A helical minibinder against a DUF4926 domain-containing protein

The starting design is a helical minibinder of 84 residues that lays its second and third helices across the strands and adjoining loops of its target, a DUF4926 domain-containing protein from the Terrabacteria group. Nothing was tested in the laboratory: all structures and effects on binding are computed.

Target sequence: MSDPELFDVIELLTDVPEQNLRAGTQGTIVHQYSDEIFEIEFTNTEGETLALCALPFRQFIVVWQSEYQRWVPVVEQLVQIVARLPEKAGTEVLDFARFISVRTEHRHPTRVERVAA

Starting binder sequence: SLADLLIRVAALFEANKKKNAPQRLQAIRQDPELAGLSDEELSEMYLFVREADRAGKLDEIFRNPEAEFERFLRHREERRRARR

This is the structural model for those sequences.
């Protein structure tokens, strides 16, 4: 579904301390070495390369798909994260989602046409 | 020719040097003269050009285009063999 492809933008799930990179940092796939290993270029807003790393796909998720010129929707990003988790950890994510769903219903009861703004 | 395309990628890299990597790659990918390149070929050229730029040798591609194209071909062959 959101398999990494050349030129996609990715977001790190884990720190890369050797390169002074933190989880949440975004980079761009500039090369593919194998089915699992991709070269990621991290730049600042001025175009300077901050790091160039070979990273396994497990360490990142795709957030922008260059082929389709679109941001990856939140639900698809979540699927990527959960697919990399052990089943027990994935169950914890699902439990949290259930909690948020219930809380959202209590704060924003099912909308009716009476109140829009 | 492929050598002309490498020079074109290098020129676009230099023209977009102040942009982040997604913006730079988008500019290169949109260029109509490069439309015949596969993503793999474009990636190989981009990687070569970027490595040259980081080494302070981007200008060598323009000054010595035939020698640099020969070096690109060797670099590409090594990468293609290493894929497995």
């Amino acid at each position: 579904m959101s398999d990494p492809e050349l030129f996609d933008v990715i977001e790190l799930l884990t720190d890369v301390p050797e390169q002074n990179l933190r989880a949440g940092t975004q980079g761009t796939i500039v090369h593919q070495y194998s089915d699992e290993i991709f070269e990621i270029e991290f730049t600042n807003t001025e175009g300077e390369t901050l790091a160039l790393c070979a990273l396994p796909f497990r360490q990142f998720i795709v957030v922008w798909q260059s082929e389709y010129q679109r941001w990856v929707p939140v639900v698809e990003q979540l699927v990527q994260i959960v697919a990399r988790l052990p089943e027990k950890a994935g169950t914890e994510v699902l439990d949290f989602a259930r909690f948020i769903s219930v809380r959202t219903e209590h704060r924003h009861p099912t909308r009716v046409e009476r109140v829009a703004a | 020719s492929l050598a002309d395309l490498l020079i074109r990628v290098a020129a676009l890299f230099e023209a977009n040097k102040k942009k982040n990597a997604p913006q730079r790659l988008q500019a290169i990918r949109q260029d109509p003269e490069l439309a015949g390149l596969s993503d793999e070929e474009l990636s190989e050229m981009y990687l070569f050009v970027r490595e040259a730029d980081r080494a302070g040798k981007l200008d060598e591609i323009f000054r010595n285009p035939e020698a640099e194209f020969e070096r690109f071909l060797r670099h590409r062959e090594e990468r293609r063999r290493a894929r497995r």

Binder L25, R29, D39, L42 and S43 gather around target F7, and S43 also hydrogen-bonds to target H31 and the backbone of V30. Binder R24, Y46 and R50 converge on target E41, while P22 and R54 rest against target V9 and T49, respectively. Each mutant changes one binder residue in the current lead, the best design up to that point, which is initially the starting design.

Under D39->Y, the predicted affinity of the binder moves downward. The aspartate in helix 3 lies against target F7, whereas the tyrosine mutant cannot be placed on the target with confidence. A second aromatic ring may be too bulky for this crowded spot. The starting design remains the current lead.

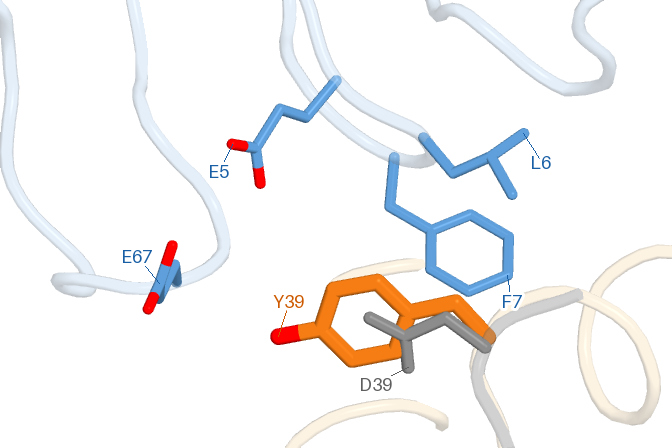
D39->Y near target L6 and F7, with the old side chain in gray, the new one in orange and target residues in blue. Here and below, any dashes link polar atoms that lie close in one sampled model; some don't hold up in repeat predictions, and the text doesn't count them.

There is reason from the model to expect that R54->M makes binding stronger. The arginine in helix 3 contacts only target T49, while methionine reaches both T49 and L52. Nearby, binder L47 gains contact with target L52, and binder R50 leaves that residue and hydrogen-bonds to target T49. A flexible, uncharged side chain probably suits this partly hydrophobic patch better. The change is carried forward.

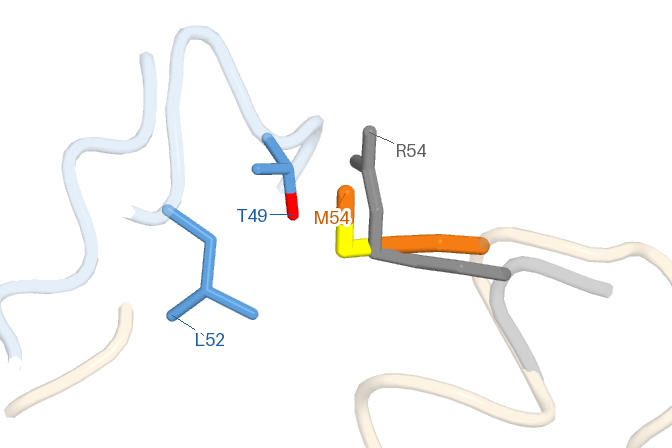
R54->M with target T49 and L52.

Introduced into the current lead, Y46->L is a major predicted setback for binding. The tyrosine in helix 3 lies against target V30 and E41 and hydrogen-bonds to E41. With leucine, no reliable bound arrangement emerges. Leucine lacks both the flat ring and the hydroxyl, and either loss could be responsible.

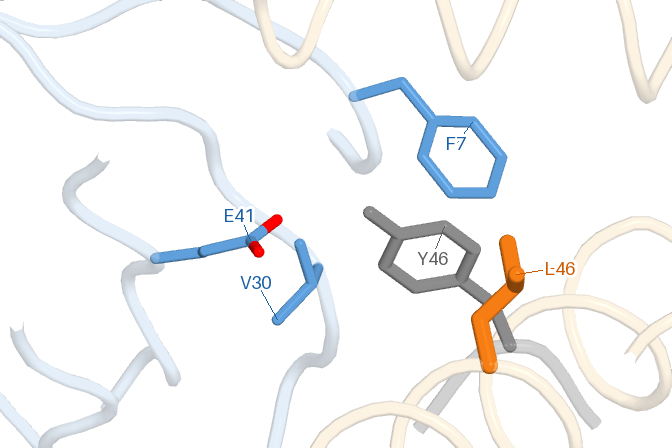
Y46->L with target F7, V30 and E41.

Carrying L25->F, the binder is expected to bind much more weakly than the current lead. The leucine in helix 2 sits against target F7, and the model finds no dependable placement for the mutant. Phenylalanine is also hydrophobic, so its larger, rigid ring is the likely difficulty.

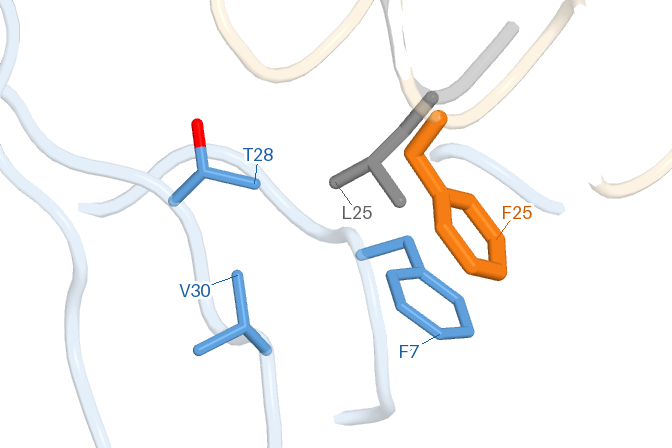
L25->F with target F7, T28 and V30.

Following R50->V, the modelled complex shows greatly improved binding. The arginine in helix 3 makes a salt bridge with target E41 and a hydrogen bond with target T49, while valine simply touches E41. Binder E51 gains contact with target L52, and binder A21 loses its backbone hydrogen bond to target T43. The lost polar bonds do not explain the gain. Possibly a compact side chain relieves crowding around target E41, which already has binder R24 as a charged partner. This mutant, which also carries M54, becomes the current lead.

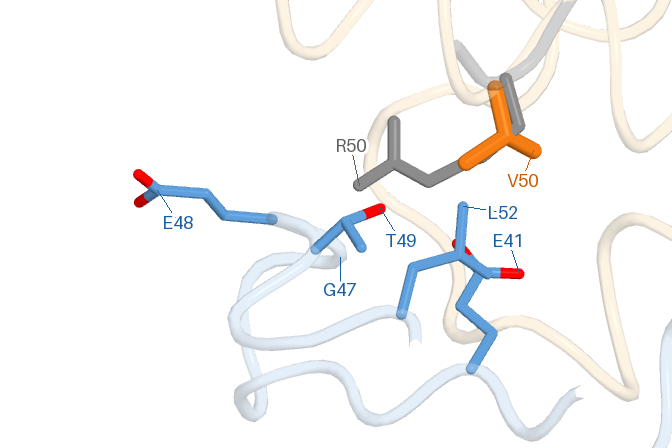
R50->V with target E41, T49 and L52.

On this prediction, L47->M would make binding weaker. The leucine in helix 3 contacts target H31 and L52. Methionine keeps H31 but trades L52 for target V30 and E39. Exchanging a hydrophobic partner for a position beside a carboxylate may cost more than the longer reach gains.

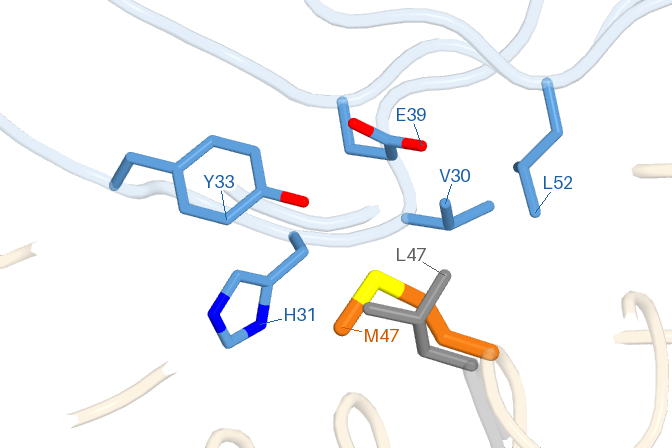
L47->M with target V30, H31, E39 and L52.

Under K18->N, the computed affinity does not move. Both residues only graze target E46 and G47 from a binder loop, so the lysine's positive charge appears to gain little from the nearby glutamate. The current lead keeps K18.

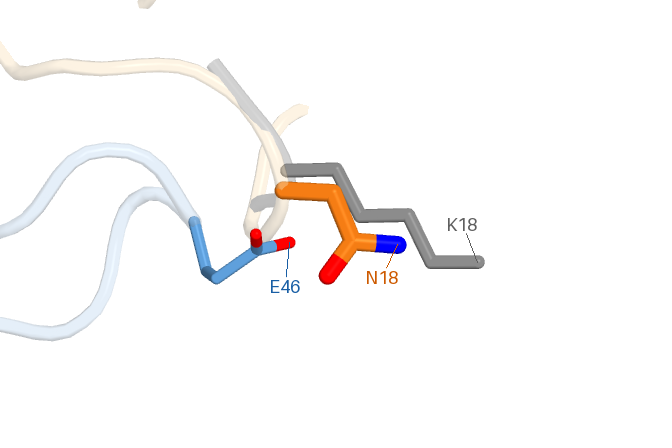
K18->N with target E46.

The model gives reason to expect that D39->N makes binding neither stronger nor weaker. Asparagine lies against target F7 just as aspartate does. Together with the tyrosine mutant, this suggests that size matters more than charge here. The change is not adopted.

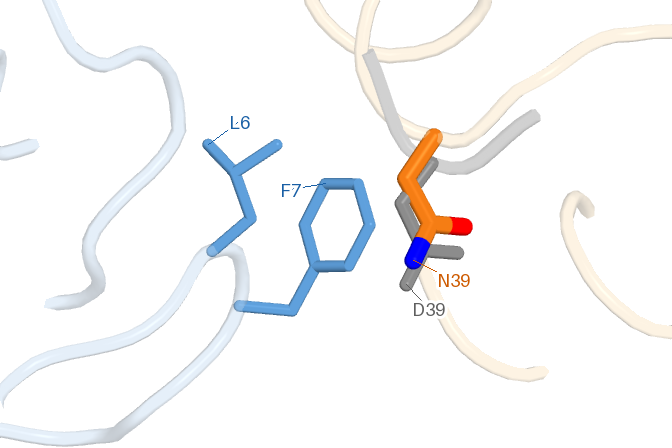
D39->N with target L6 and F7.

Introduced into helix 3, E44->T is predicted to be a severe setback for binding. Glutamate and threonine each make only marginal contact with target H31, so the contacts do not account for the loss.

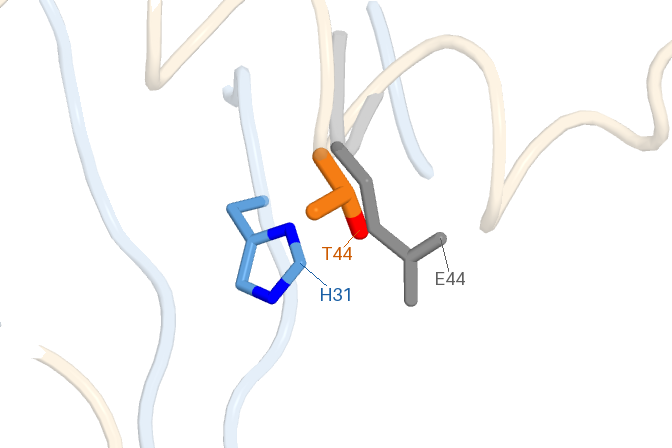
E44->T with target H31.

Carrying E44->K, the binder is predicted to be far weaker than the current lead. Lysine makes fuller contact with target H31, while at target Y33 binder R76 gains a hydrogen bond and binder R83 loses contact. Lysine and threonine differ in shape and in their tendency to form helices, but both remove a negative charge. That charge may support the binder's own fold or its electrostatic fit, although the contacts establish neither.

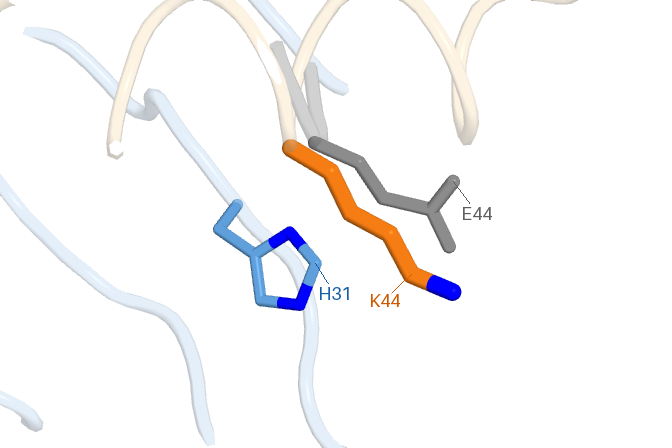
E44->K with target H31.

Following Q26->D, the modelled complex shows essentially unchanged binding. The glutamine in helix 2 hydrogen-bonds to target Q69, which the shorter aspartate scarcely reaches. This bond seems to add little, perhaps because water can satisfy the same groups. The current lead keeps Q26.

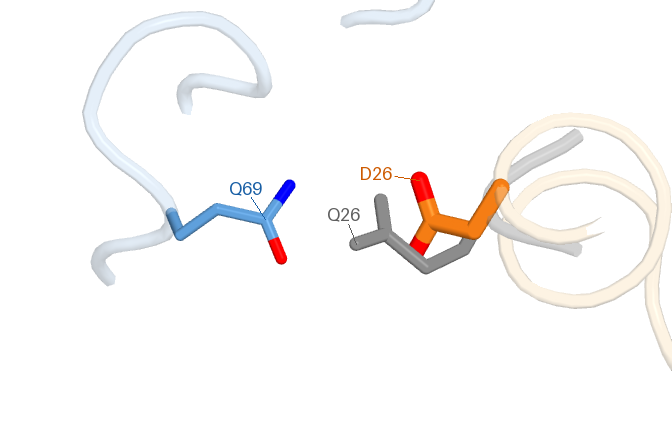
Q26->D with target Q69.

On this prediction, P22->A would make binding stronger. The proline in helix 2 rests against target V9 and T28, whereas alanine makes a backbone hydrogen bond to T28. Binder V50 also loses its contact with target E41. Proline has no backbone NH, so replacing it plausibly frees a donor and allows a closer approach to the target strand. A22 joins V50 and M54 in the current lead.

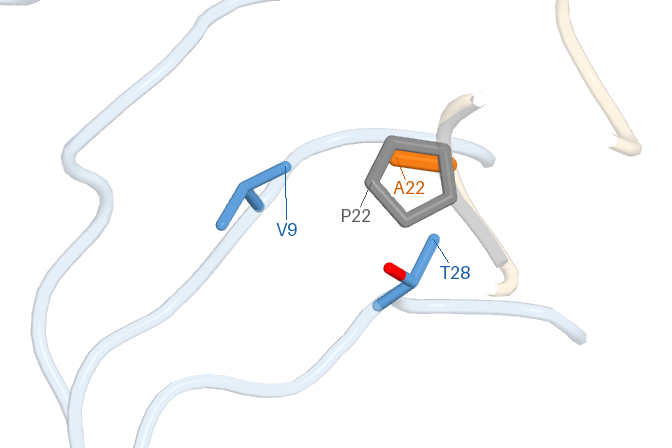
P22->A with target V9 and T28.

Under D53->S, the predicted affinity stays about where it was. Neither residue makes lasting contact with the target from this position in helix 3, which fits the neutral result. Binder L42 gains contact with target F7 without evident benefit, and the change is not kept.

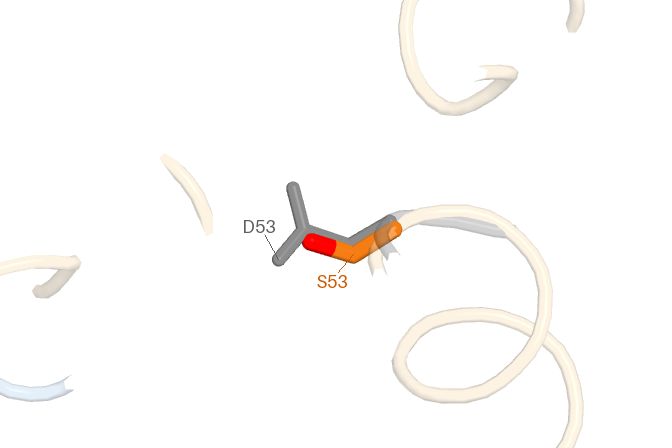
D53->S, with no target residue close enough to be drawn.

The calculation suggests that L25->I makes binding neither stronger nor weaker. Isoleucine preserves the leucine's contact with target F7, and binder L42 again touches that ring. The position seems to accept a differently branched side chain of the same size, though not the bulk of phenylalanine. L25 stays.

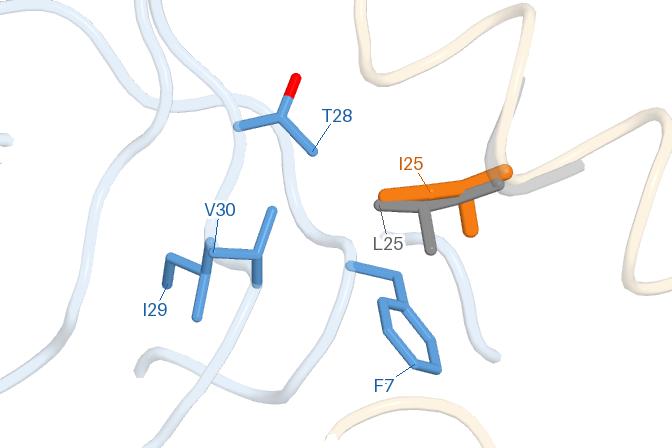
L25->I with target F7, T28 and V30.

Introduced into the lead that now carries A22, D39->N is again a neutral change for predicted binding. Contact with target F7 persists with either residue, supporting the view that this charge is dispensable. D39 stays.

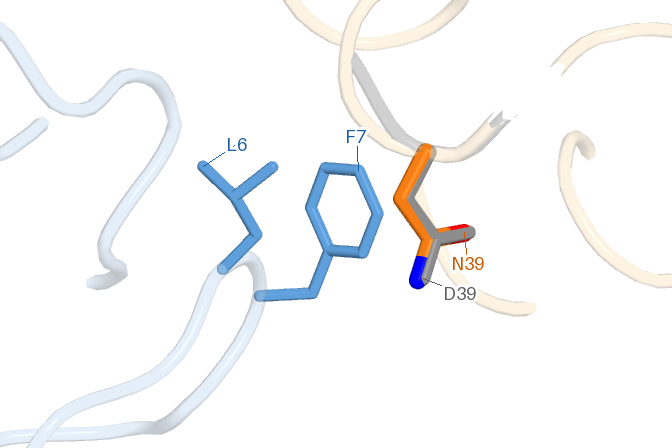
D39->N with target L6 and F7.

Carrying R79->P, the binder is expected to bind about as well as the current lead. The arginine in helix 5 hydrogen-bonds to target Y33, while proline has no persistent target contact, and binder L42 picks up target F7. Proline usually disrupts helices, so its tolerance suggests that this stretch near the binder's C-terminus contributes little. The change is not adopted.

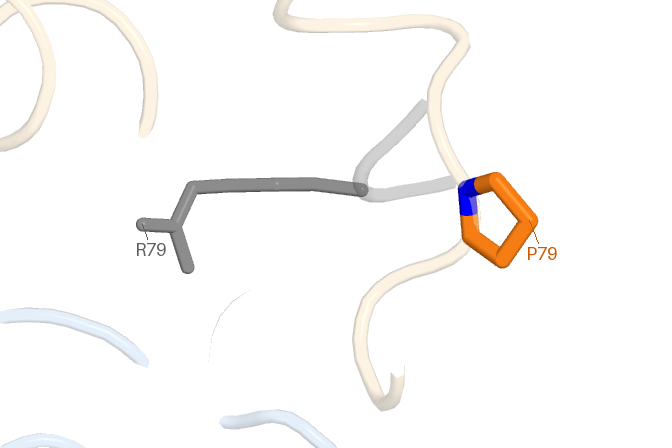
R79->P, with the old binder laid onto the new pose and no target residue close enough to be drawn.

Following N20->T, the computed complex shows no real change in binding. Both small polar residues only brush target T43 from a binder loop, so there is apparently little to gain or lose. The current lead keeps N20.

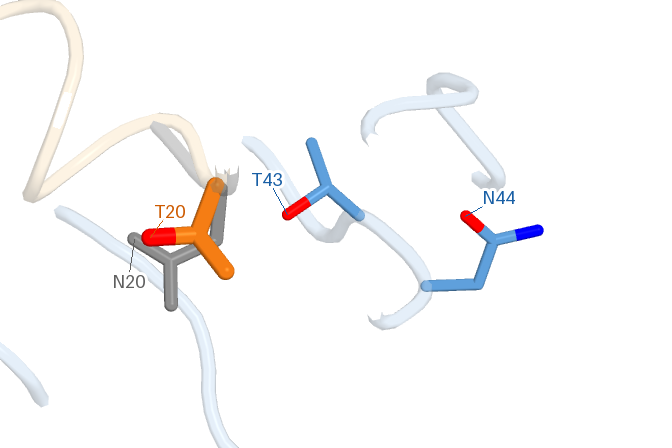
N20->T with target T43 and N44.

On this prediction, R24->H would make binding much weaker. The arginine in helix 2 forms a salt bridge with target E41 and a hydrogen bond to the backbone of target G47. Histidine, shorter and mostly uncharged, holds no stable contact with the target. New contacts from binder L42 to target F7, V50 to target E41 and R83 to the backbone of target Q32 do not compensate. The arginine's reach and charge are probably what let it tie the two target sites together.

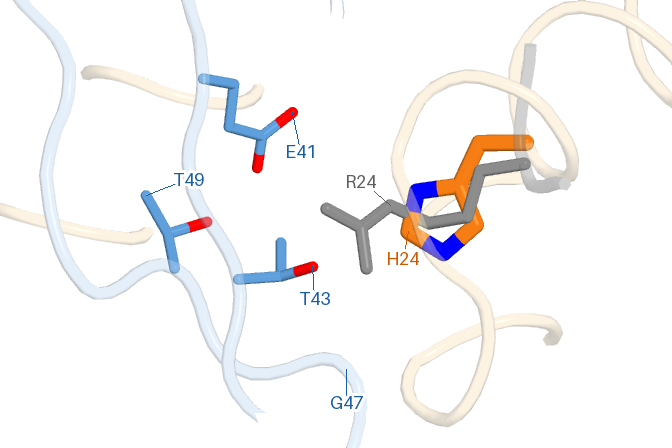
R24->H with target E41, T43 and G47.

Under R29->I, the modelled affinity holds steady. The arginine in helix 2 lies against target F7 and hydrogen-bonds to target S66. Isoleucine keeps the F7 contact, while binder Q26 takes over the bond to S66 and touches target W64. Nonpolar contact may be enough at this position when a neighbor supplies the hydrogen bond. The change is not kept.

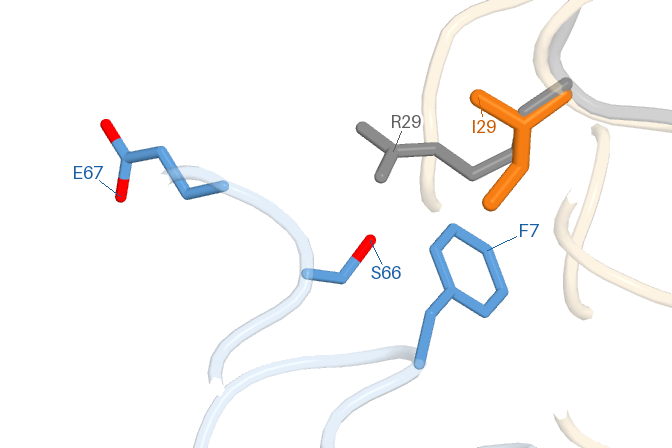
R29->I with target F7 and S66.

The best design overall carries P22->A + R50->V + M54 from the R54->M change. It is predicted to bind far better than the starting design, and its interface is modelled with confidence.

Final binder sequence: SLADLLIRVAALFEANKKKNAAQRLQAIRQDPELAGLSDEELSEMYLFVVEADMAGKLDEIFRNPEAEFERFLRHREERRRARR

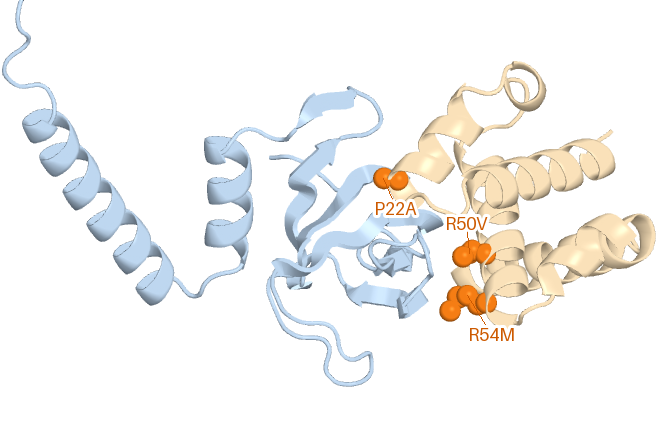
The whole final complex, with the target in pale blue, the binder in pale orange and the side chains that differ from the start as orange spheres.

The predictions favor a binder that engages target E41 with a long, positive arginine at position 24 and a tyrosine at 46, with compact valine preferred to a second arginine at 50. Around target F7, they favor leucine or isoleucine at binder position 25 and aspartate or asparagine at 39. Binder S43 keeps its hydrogen bonds to target V30 and H31, although its importance is untested. Target L52 appears best served by hydrophobic side chains, leucine at binder position 47 and methionine at 54, and target T28 by the backbone of an alanine at 22.

The predictions argue against aromatic rings at binder positions 25 and 39, histidine at 24, leucine at 46 and methionine at 47. They also favor keeping binder E44, despite its slight contact with the target. Binder positions 18, 20, 26, 29, 53 and 79 each tolerate the one replacement tried and appear to offer the most freedom.